# Side-chain changes in a nanobody directed at ribosomal protein eL18

The target was large ribosomal subunit protein eL18 from Nitrososphaerota.

Target sequence: MMFANTMVDNTIWTLRSAFKKNKAPIWRALEEELAGPRANRREINVRRLAEITKAGEVVVIPGKILGTGSLGHKLTICAFSISETAAKKVVESGGKVVTFEDLIKKHPDGKGVRIIG

Starting nanobody, numbered sequentially along the chain: EVQLVESGGRLVRTGGSLRLSCAASGFISPVYDMGWFRQAPGKEREVVAAINASGTSTTHASFVKGRFTISRDNAKNTVYLQMNSLKPEDTAVYYCAATFSIFVGSESDYDYWGQGTQVTVSS

Here is the predicted structure of the unmutated complex.
């Protein structure tokens, strides 16, 4: 049985289109991470995220966010995957989890968005 | 706590149509992808369709292409599966599932599952 991974393909297309429209290197970098042959995605837990970020930052993780640790400040986060425990900690700290579409809509030129990992 | 409740499963004749609903509640974030799975007796659970959080992207398994359509109404936190041209081989328990991942192709990608609703297609 074949199930096309069209959610991944749509995300790749969205990033590619954003790069072509705005020439922001961040969208190409994310597209290459998602489209590449590498099986491993970066993993980062909440403890490490808290150590390397500041309140109010907008961050994108080309990988999975895991729930270990504590987050003590507001972040806007976009990732390929996030565990429920991690998502809960982000929201409880006053932040939010956003889609790639929303991230690009708010930051089409990539200004103010930081790749973590 | 997150709950997914399927409804709408029933007996229909071959060629008939049916719409399943999945009411979602208790999510801590609106950013979640949804999928429909099915499990026939003696078979493994298999993905039928998936839809992203905004509802702008969908995918369907090749065995249901053109017959089933996944959709969602985020104002109601409800996901639907419209099933047309039903065949006896579509008989199964149908489950909805949710994930905070853009990877939606397998059972292991999903964190939350409903209890299932029975669909039976007679000849």
């Amino acid at each position: 049985m074949m199930f096309a991974n069209t959610m991944v393909d749509n995300t790749i297309w969205t990033l590619r289109s954003a790069f072509k429209k705005n020439k922001a290197p961040i969208w190409r970098a994310l597209e290459e991470e998602l489209a590449g042959p590498r099986a491993n995605r970066r993993e980062i837990n909440v403890r490490r995220l808290a150590e390397i970020t500041k309140a109010g930052e907008v961050v994108v993780i080309p990988g999975k966010i895991l729930g270990t640790g504590s987050l003590g400040h507001k972040l806007t986060i976009c990732a390929f995957s996030i565990s429920e425990t991690a998502a809960k900690k982000v929201v409880e700290s006053g932040g939010k989890v956003v889609t790639f579409e929303d991230l690009i809509k708010k930051h089409p030129d990539g200004k103010g968005v930081r790749i973590i990992g | 706590e997150v709950q997914l409740v399927e409804s709408g499963g029933r007996l229909v004749r071959t060629g008939g149509s049916l719409r399943l609903s999945c009411a979602a509640s208790g999510f801590i974030s609106p950013v979640y992808d949804m999928g429909w799975f099915r499990q026939a007796p003696g078979k493994e659970r298999e993905v039928v369709a998936a839809i992203n959080a905004s509802g702008t992207s969908t995918t369907h398994a090749s065995f249901v292409k053109g017959r089933f359509t996944i959709s969602r109404d985020n104002a109601k936190n409800t996901v639907y599966l419209q099933m047309n041209s039903l065949k006896p081989e579509d008989t199964a328990v149908y489950y909805c599932a949710a994930t905070f991942s853009i990877f939606v192709g397998s059972e292991s990608d999903y964190d939350y599952w409903g209890q299932g609703t029975q669909v039976t297609v007679s000849s």

All structures and binding outcomes were computational predictions, and none was measured.

## F100L+S101V+Y112L

The first design changed three CDR3 residues. Binder Phe100 had formed a backbone hydrogen bond with target Ile82, Ser101 had touched target Ser81, and Tyr112 had hydrogen-bonded to target Glu84. By the model's reckoning, the variant bound far more weakly than its parent, the starting nanobody. It could not be placed reliably on the target, so no contacts explained the loss.

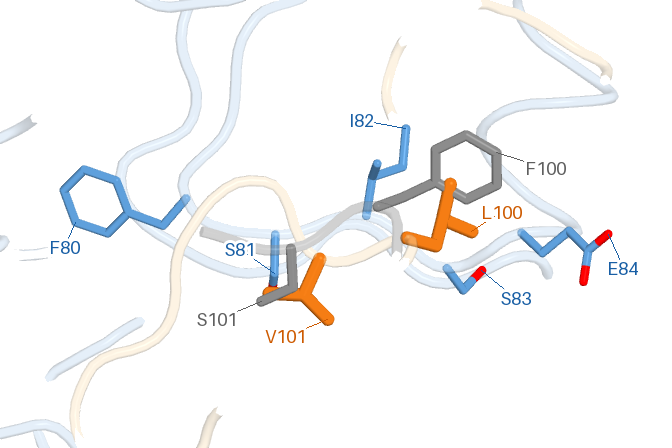
F100L and S101V beside target Phe80 to Glu84, with old side chains gray, new ones orange and target residues blue. Only one of the repeated predictions is pictured each time, with dashes for its possible hydrogen bonds; the discussion ignores those that don't recur across predictions.

## D33N+S57T+T59V

Asp33 in CDR1 had no stable partner. In CDR2, Ser57 had touched target Asn10, while Thr59 had lain against target Phe3, Thr6 and Met7, hydrogen-bonding to Thr6 and the Ala4 backbone. Predicted binding was judged better, and this design became the parent.

Thr57 now met target Met7, Val59 kept target Phe3 and Thr6 without the hydrogen bonds, and Asn33 remained unengaged. Binder Phe103 also reached target Arg38 and Arg41, and binder Asp109 formed a salt bridge with that Arg38. Valine may have suited the nonpolar surface around target Phe3, although its contribution was not isolated.

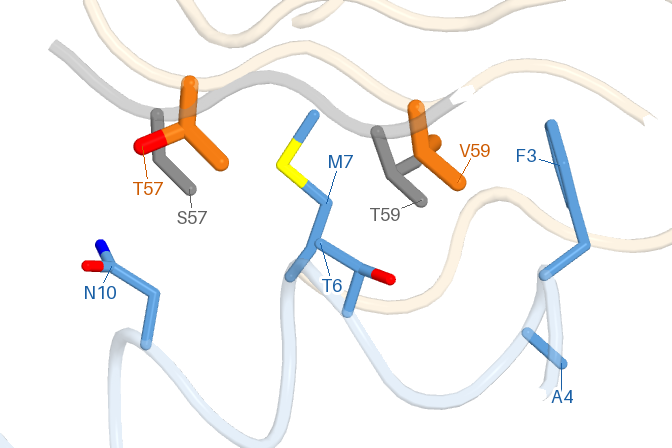
T59V and S57T with target Phe3, Thr6, Met7 and Asn10.

## D111Q

Asp111 in CDR3 had only grazed target Ile82. The computed effect of glutamine was favorable, and D111Q was carried forward. Gln111 rested against target Glu84, and binder Phe100 gained target Val97, although the salt bridge to target Arg38 disappeared. Removing a negative charge near a glutamate plausibly eased repulsion.

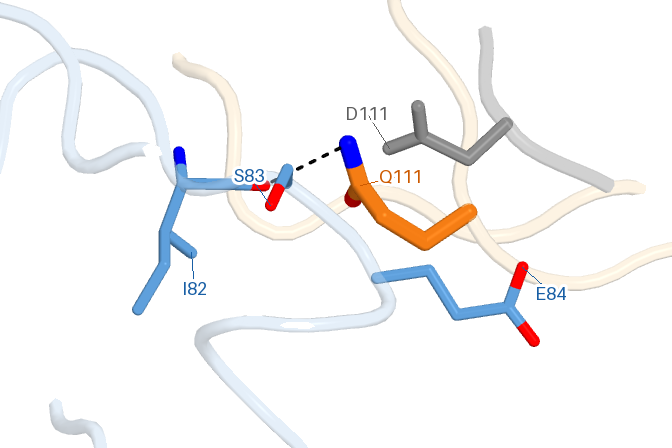
D111Q with target Ile82, Ser83 and Glu84.

## S29M+Y32F+G105F

In the parent's CDR1, Ser29 had hydrogen-bonded to the target backbone at Val97, and Tyr32 to the target backbone at Ala79 and Val98. Gly105 in CDR3 had brushed target Phe3. Predicted affinity worsened sharply. Phe105 reached target Ala4, but neither Met29 nor Phe32 held a contact. Both lacked the original hydroxyl groups, which probably anchored CDR1 to the target's strands.

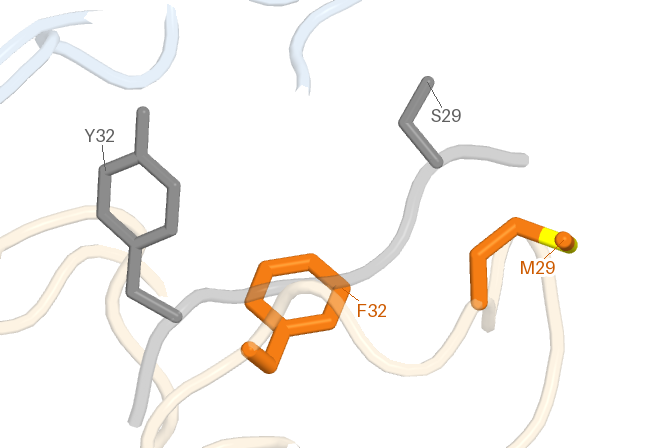
S29M and Y32F, with the old binder laid onto the new pose and no target residue near enough to draw.

## P30L+Y32L+T57G

Binder Pro30 had skimmed target Val97, Thr99 and Asp102, and Tyr32 had bonded to the target's strands. Thr57 had contacted target Met7 and hydrogen-bonded to target Asn10. The variant behaved as a poorer binder in the model. Neither leucine found a steady partner, and Gly57 scarcely reached the helix. A new hydrogen bond from binder Thr56 to target Glu101 apparently could not compensate.

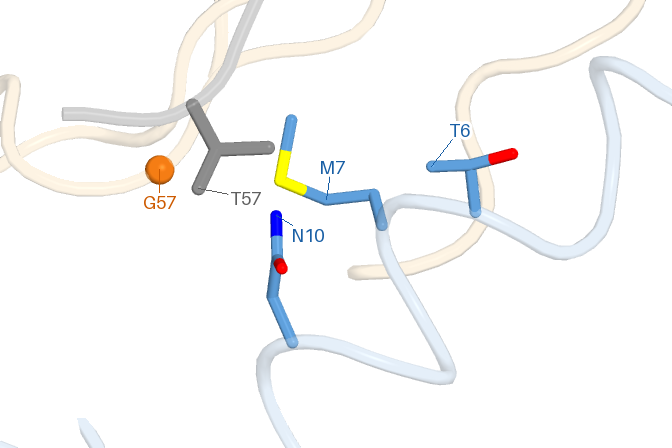
T57G with target Thr6, Met7 and Asn10.

## Y32L+T57G+V59T

This design again replaced binder Tyr32 and Thr57, and also reverted Val59, which had lain on target Phe3 and Thr6. According to the structural model, binding decreased. Thr59 recovered its hydrogen bonds to target Ala4 and Thr6, but Leu32 and Gly57 were largely disengaged, which probably outweighed any benefit.

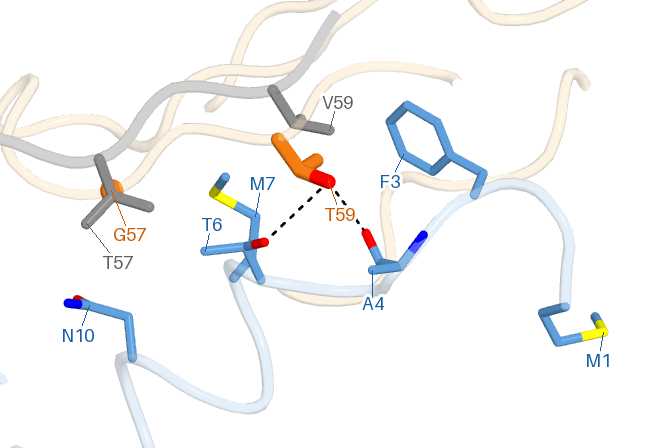
V59T and T57G with target Phe3, Ala4, Thr6, Met7 and Asn10.

## S29F+S101H+F103Q

Binder Ser29 and Ser101 had contacted target Val97 and Ser81, respectively, while Phe103 had nestled among target Val8, Arg41 and Phe80. The model rated the variant a much weaker binder than the parent. No dependable arrangement of the complex emerged, so crowding at the serine sites and loss of aromatic packing remained only possible causes.

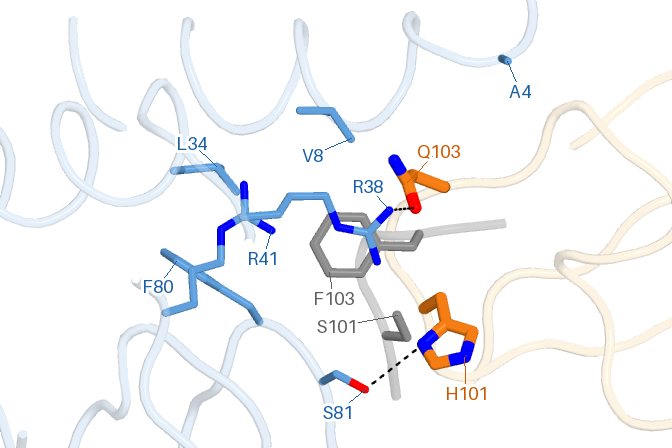
F103Q and S101H with target Val8, Leu34, Arg41, Phe80 and Ser81.

## Y32L

Binder Tyr32, which had bonded to the target backbone and leaned on target Ala79 and Thr99, was next changed alone. Against the parent, its predicted binding was judged worse. Leu32 made no lasting contact. Hydrophobicity alone therefore seemed insufficient at a site that used tyrosine's reach and hydroxyl.

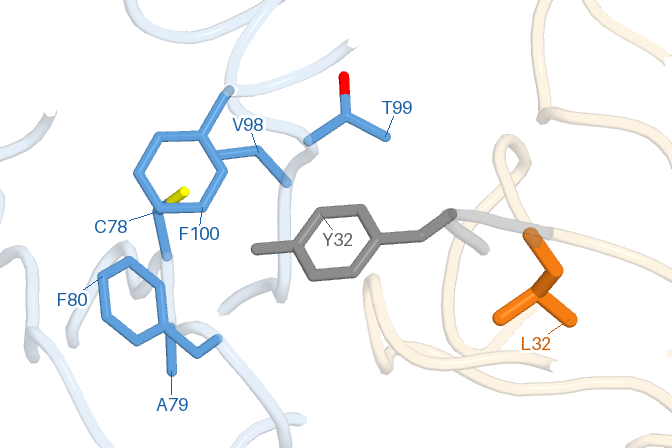
Y32L with target Cys78 to Phe80 and Val98 to Phe100.

## S101E

Ser101 in CDR3 had sat against target Ser81. The modelled effect of glutamate was strongly unfavorable. The new side chain nevertheless formed a salt bridge with target Lys64 and a hydrogen bond with target Ser81, and further polar contacts appeared elsewhere. Neighboring binder Phe100, however, lost target Ala87 and Val97. Because polar groups must shed water to pair, the new bonds may have repaid little of that lost packing.

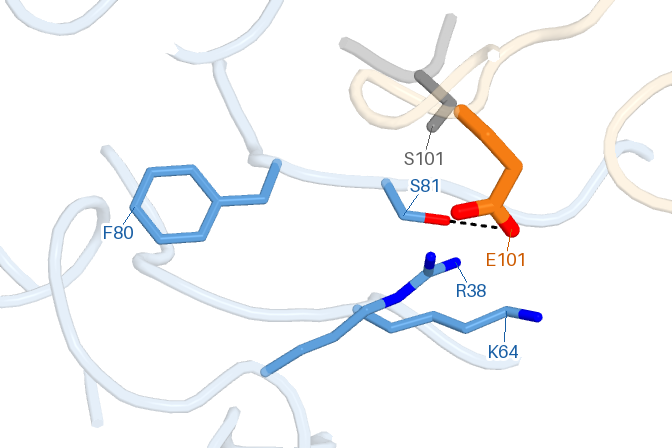
S101E with target Arg38, Lys64, Phe80 and Ser81.

## V104F

Val104 in CDR3 had touched both Phe3 and Met7 of the target. With phenylalanine, predicted affinity fell steeply. Phe104 kept only Met7, binder Ala50 also lost target Phe3, and binder Ser29 lost its hydrogen bond. The ring was probably too large for the space and disturbed the wider fit.

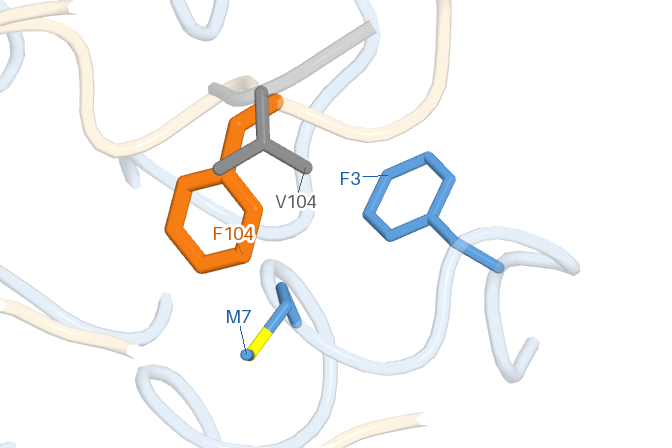
V104F with target Phe3 and Met7.

## V59I+S101T+F103L

These conservative changes affected binder Val59 on target Phe3 and Thr6, Ser101 on target Ser81, and Phe103 on target Val8, Arg41 and Phe80. In the prediction, the variant behaved as a severely compromised binder. Ile59 added target Met7 and Thr101 bonded to the target Phe80 backbone, but Leu103 touched only target Val8 and Arg38. As with S101E, binder Phe100 lost target Ala87 and Val97, suggesting that CDR3 was less well seated.

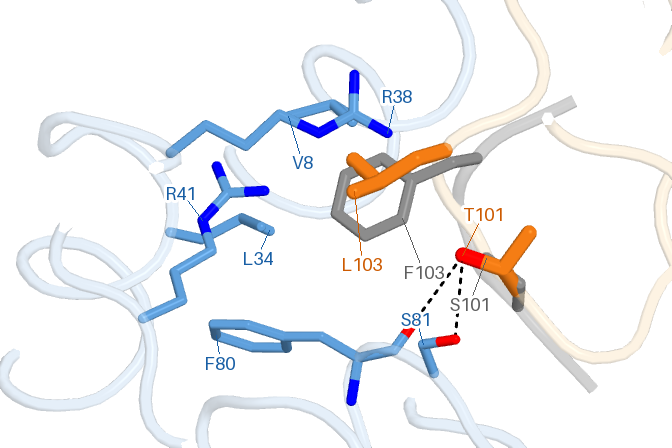
F103L and S101T with target Val8, Arg38, Arg41, Phe80 and Ser81.

## P30S+T57S+V59T

A change at the peripheral binder Pro30 accompanied reversion of Thr57 and Val59, which had together covered target Phe3, Thr6, Met7 and Asn10. The structural model indicated decreased binding. Ser30 had no steady partner, Thr59 packed without hydrogen bonds, and Ser57 retained only packing against target Asn10. Threonine's methyl group may have helped at position 57, although CDR1 also lost contacts.

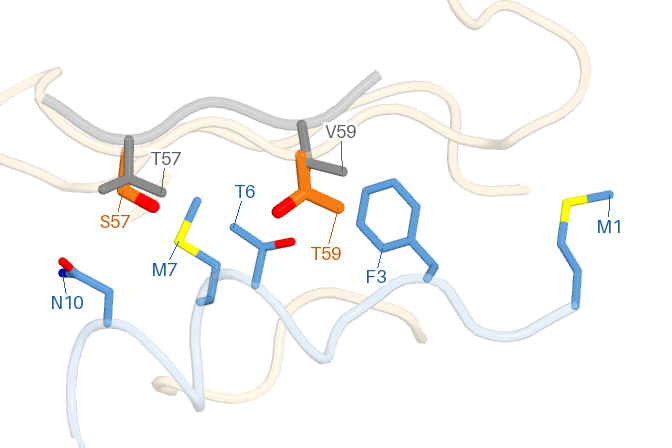
V59T and T57S with target Phe3, Thr6, Met7 and Asn10.

## V59W

Binder Val59, lying on target Phe3 and Thr6, was replaced alone. By the model's estimate, the variant bound more weakly than the parent. Trp59 touched target Met2 and Phe3 but gave up Thr6, suggesting that a compact side chain fitted this part of the helix better.

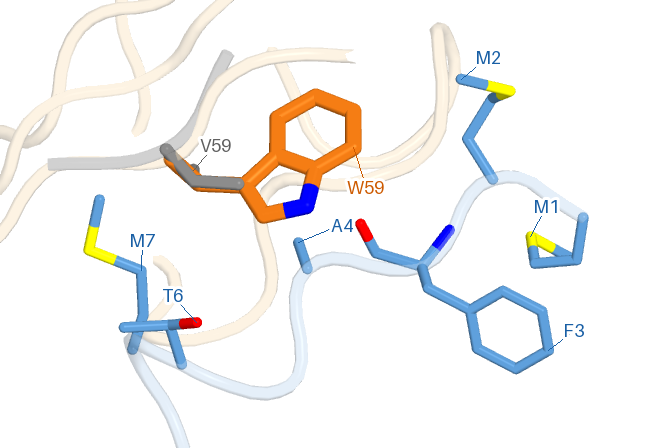
V59W with target Met2, Phe3, Thr6 and Met7.

## S29G+N52D+I102V

Binder Ser29 had bonded to target Val97, and Asn52 in CDR2 had touched target Met7. Ile102 in CDR3 had contacted target Thr11, Leu34 and Phe80. Computed binding was judged worse than the parent's. Gly29 disengaged, and Asp52 placed its negative charge near target Glu101. Val102 kept the backbone bond to target Phe80 and touched target Phe100, but lost Thr11 and Leu34. Any of these could have contributed.

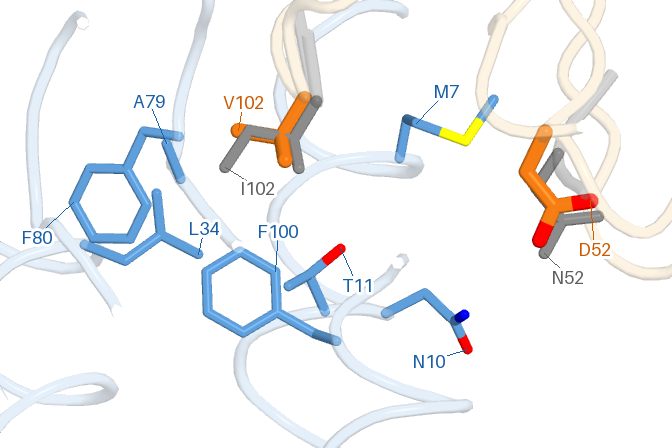
I102V and N52D with target Met7, Thr11, Leu34, Phe80 and Phe100.

## A53L

Ala53 in CDR2 had made only glancing contact with target Thr99. The predicted effect of leucine was favorable, and this design became the parent. Leu53 itself remained marginal, but binder Tyr32 gained target Val97, and binder Phe100 formed a backbone hydrogen bond with target Ile82. The benefit may have been indirect, since the leucine's own contacts did not explain it.

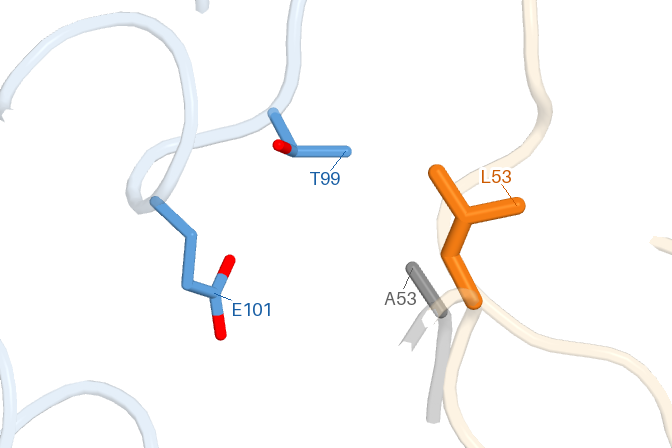
A53L with target Thr99 and Glu101.

## I51R+T57N+G105A

Binder Ile51 had grazed target Met7, Thr57 had engaged target Met7 and Asn10, and Gly105 had brushed target Phe3 and Ala4. Modelled affinity worsened. Arg51 and Ala105 stayed peripheral, while Asn57 added a hydrogen bond to the target Met7 backbone. However, the nanobody shifted, separating its Ile28 and Ser29 from target Val91 and Val97, which perhaps cost more than the new contacts supplied.

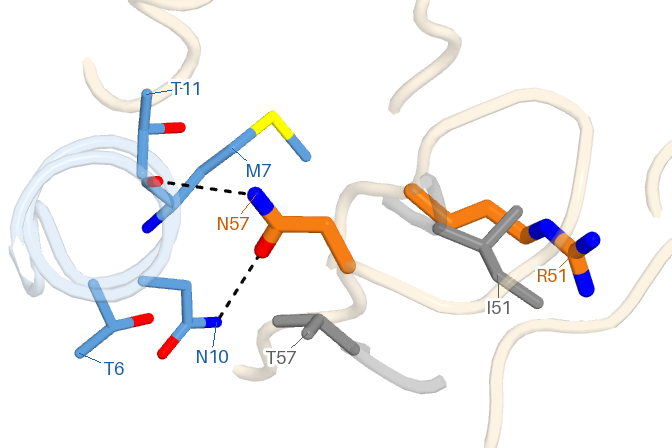
T57N and I51R with target Thr6, Met7, Asn10 and Thr11.

## S29T+P30W+V59I

Binder Ser29 had bonded to target Val97, Pro30 had just reached the same residue, and Val59 had covered target Phe3 and Thr6. The variant behaved as a far poorer binder in the model. Ile59 added target Met7, but Trp30 gained nothing and Thr29 lost the hydrogen bond despite retaining a hydroxyl. Added bulk may have unseated CDR1.

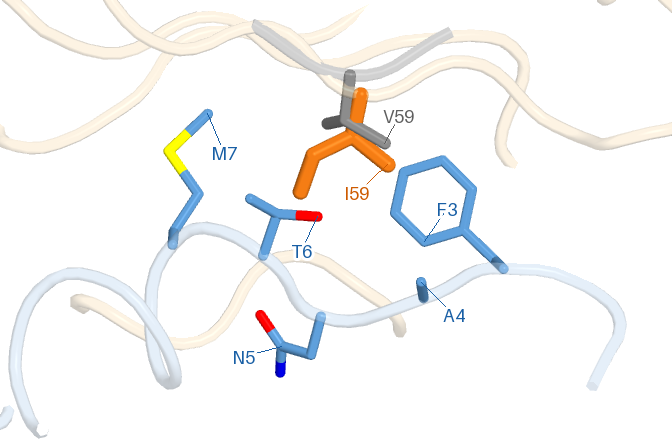
V59I with target Phe3 to Met7.

## Y32P

Besides bonding to the target backbone, binder Tyr32 had rested along target Val97, Val98 and Thr99 in this parent. According to the structural model, proline greatly decreased binding. Pro32 held no contact, and binder Ser29 and Asn33 lost target Val97 and Met7, respectively. Proline's constrained backbone probably distorted the loop, compounding the loss of tyrosine.

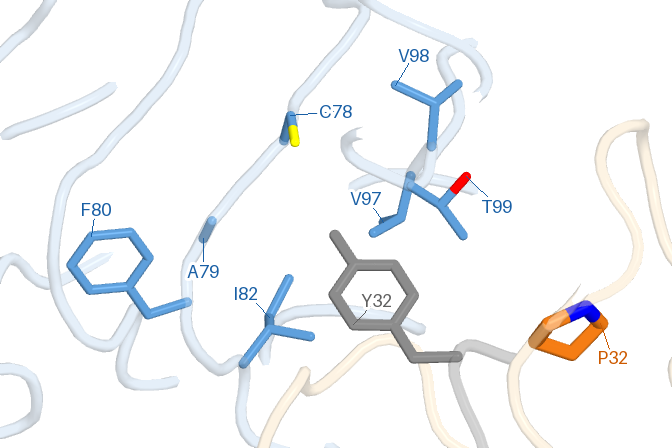
Y32P with target Ala79, Val97, Val98 and Thr99.

## S29E+A50W+I102M

Binder Ser29 had bonded to target Val97, Ala50 in CDR2 had touched target Phe3, and Ile102 had lain among target Thr11, Leu34, Phe80 and Phe100. By the model's reckoning, the variant bound far more weakly than the parent. Its placement was too uncertain to interpret, although larger or differently shaped side chains may have fitted these sites poorly.

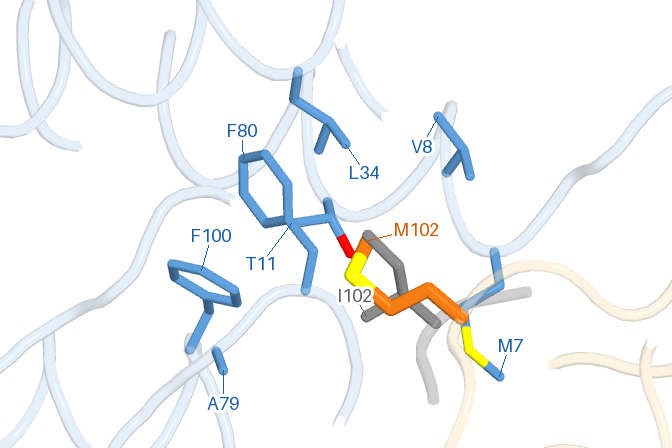
I102M with target Thr11, Leu34, Phe80 and Phe100.

## The resulting design and the target's preferences

The best design carried D33N+A53L+S57T+T59V+D111Q. It was predicted to bind far better than the starting nanobody, with a confidently modelled interface.

Final sequence: EVQLVESGGRLVRTGGSLRLSCAASGFISPVYNMGWFRQAPGKEREVVAAINLSGTTTVHASFVKGRFTISRDNAKNTVYLQMNSLKPEDTAVYYCAATFSIFVGSESDYQYWGQGTQVTVSS

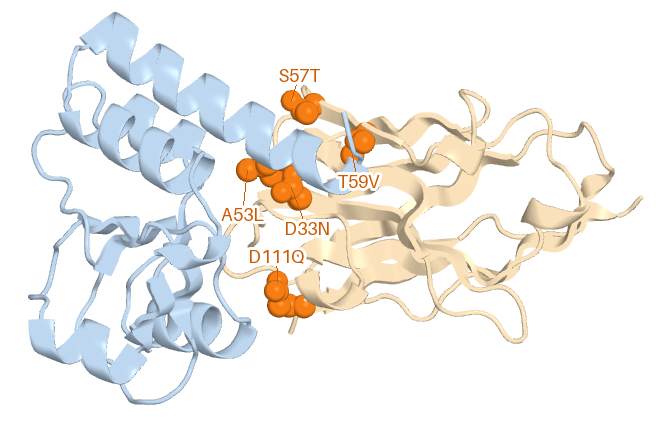
The final complex, with the target pale blue, the binder pale orange and side chains differing from the start as orange spheres.

Against the target's N-terminal helix, the predictions favored compact binder residues: nonpolar Val59 and Val104 around target Phe3, and Thr57 spanning target Met7 and Asn10. Along the target's strands, they favored hydroxyl groups positioned to reach the backbone, supplied by binder Tyr32 and Ser29. In CDR3, they favored hydrophobic Phe100, Ile102 and Phe103 around target Phe80 and Ile82, a small Ser101, and neutral Gln111 beside target Glu84. Leucine was preferred to alanine at the peripheral binder position 53.

Single changes supported the preferences at binder positions 32, 53, 59, 101, 104 and 111, whereas the others rested on contacts and combined changes. The predictions disfavored replacing binder Tyr32, placing large aromatic rings at 59 or 104, and introducing glutamate at 101. Additional hydrogen bonds or salt bridges did not rescue designs that had lost their CDR1 anchoring or CDR3 packing.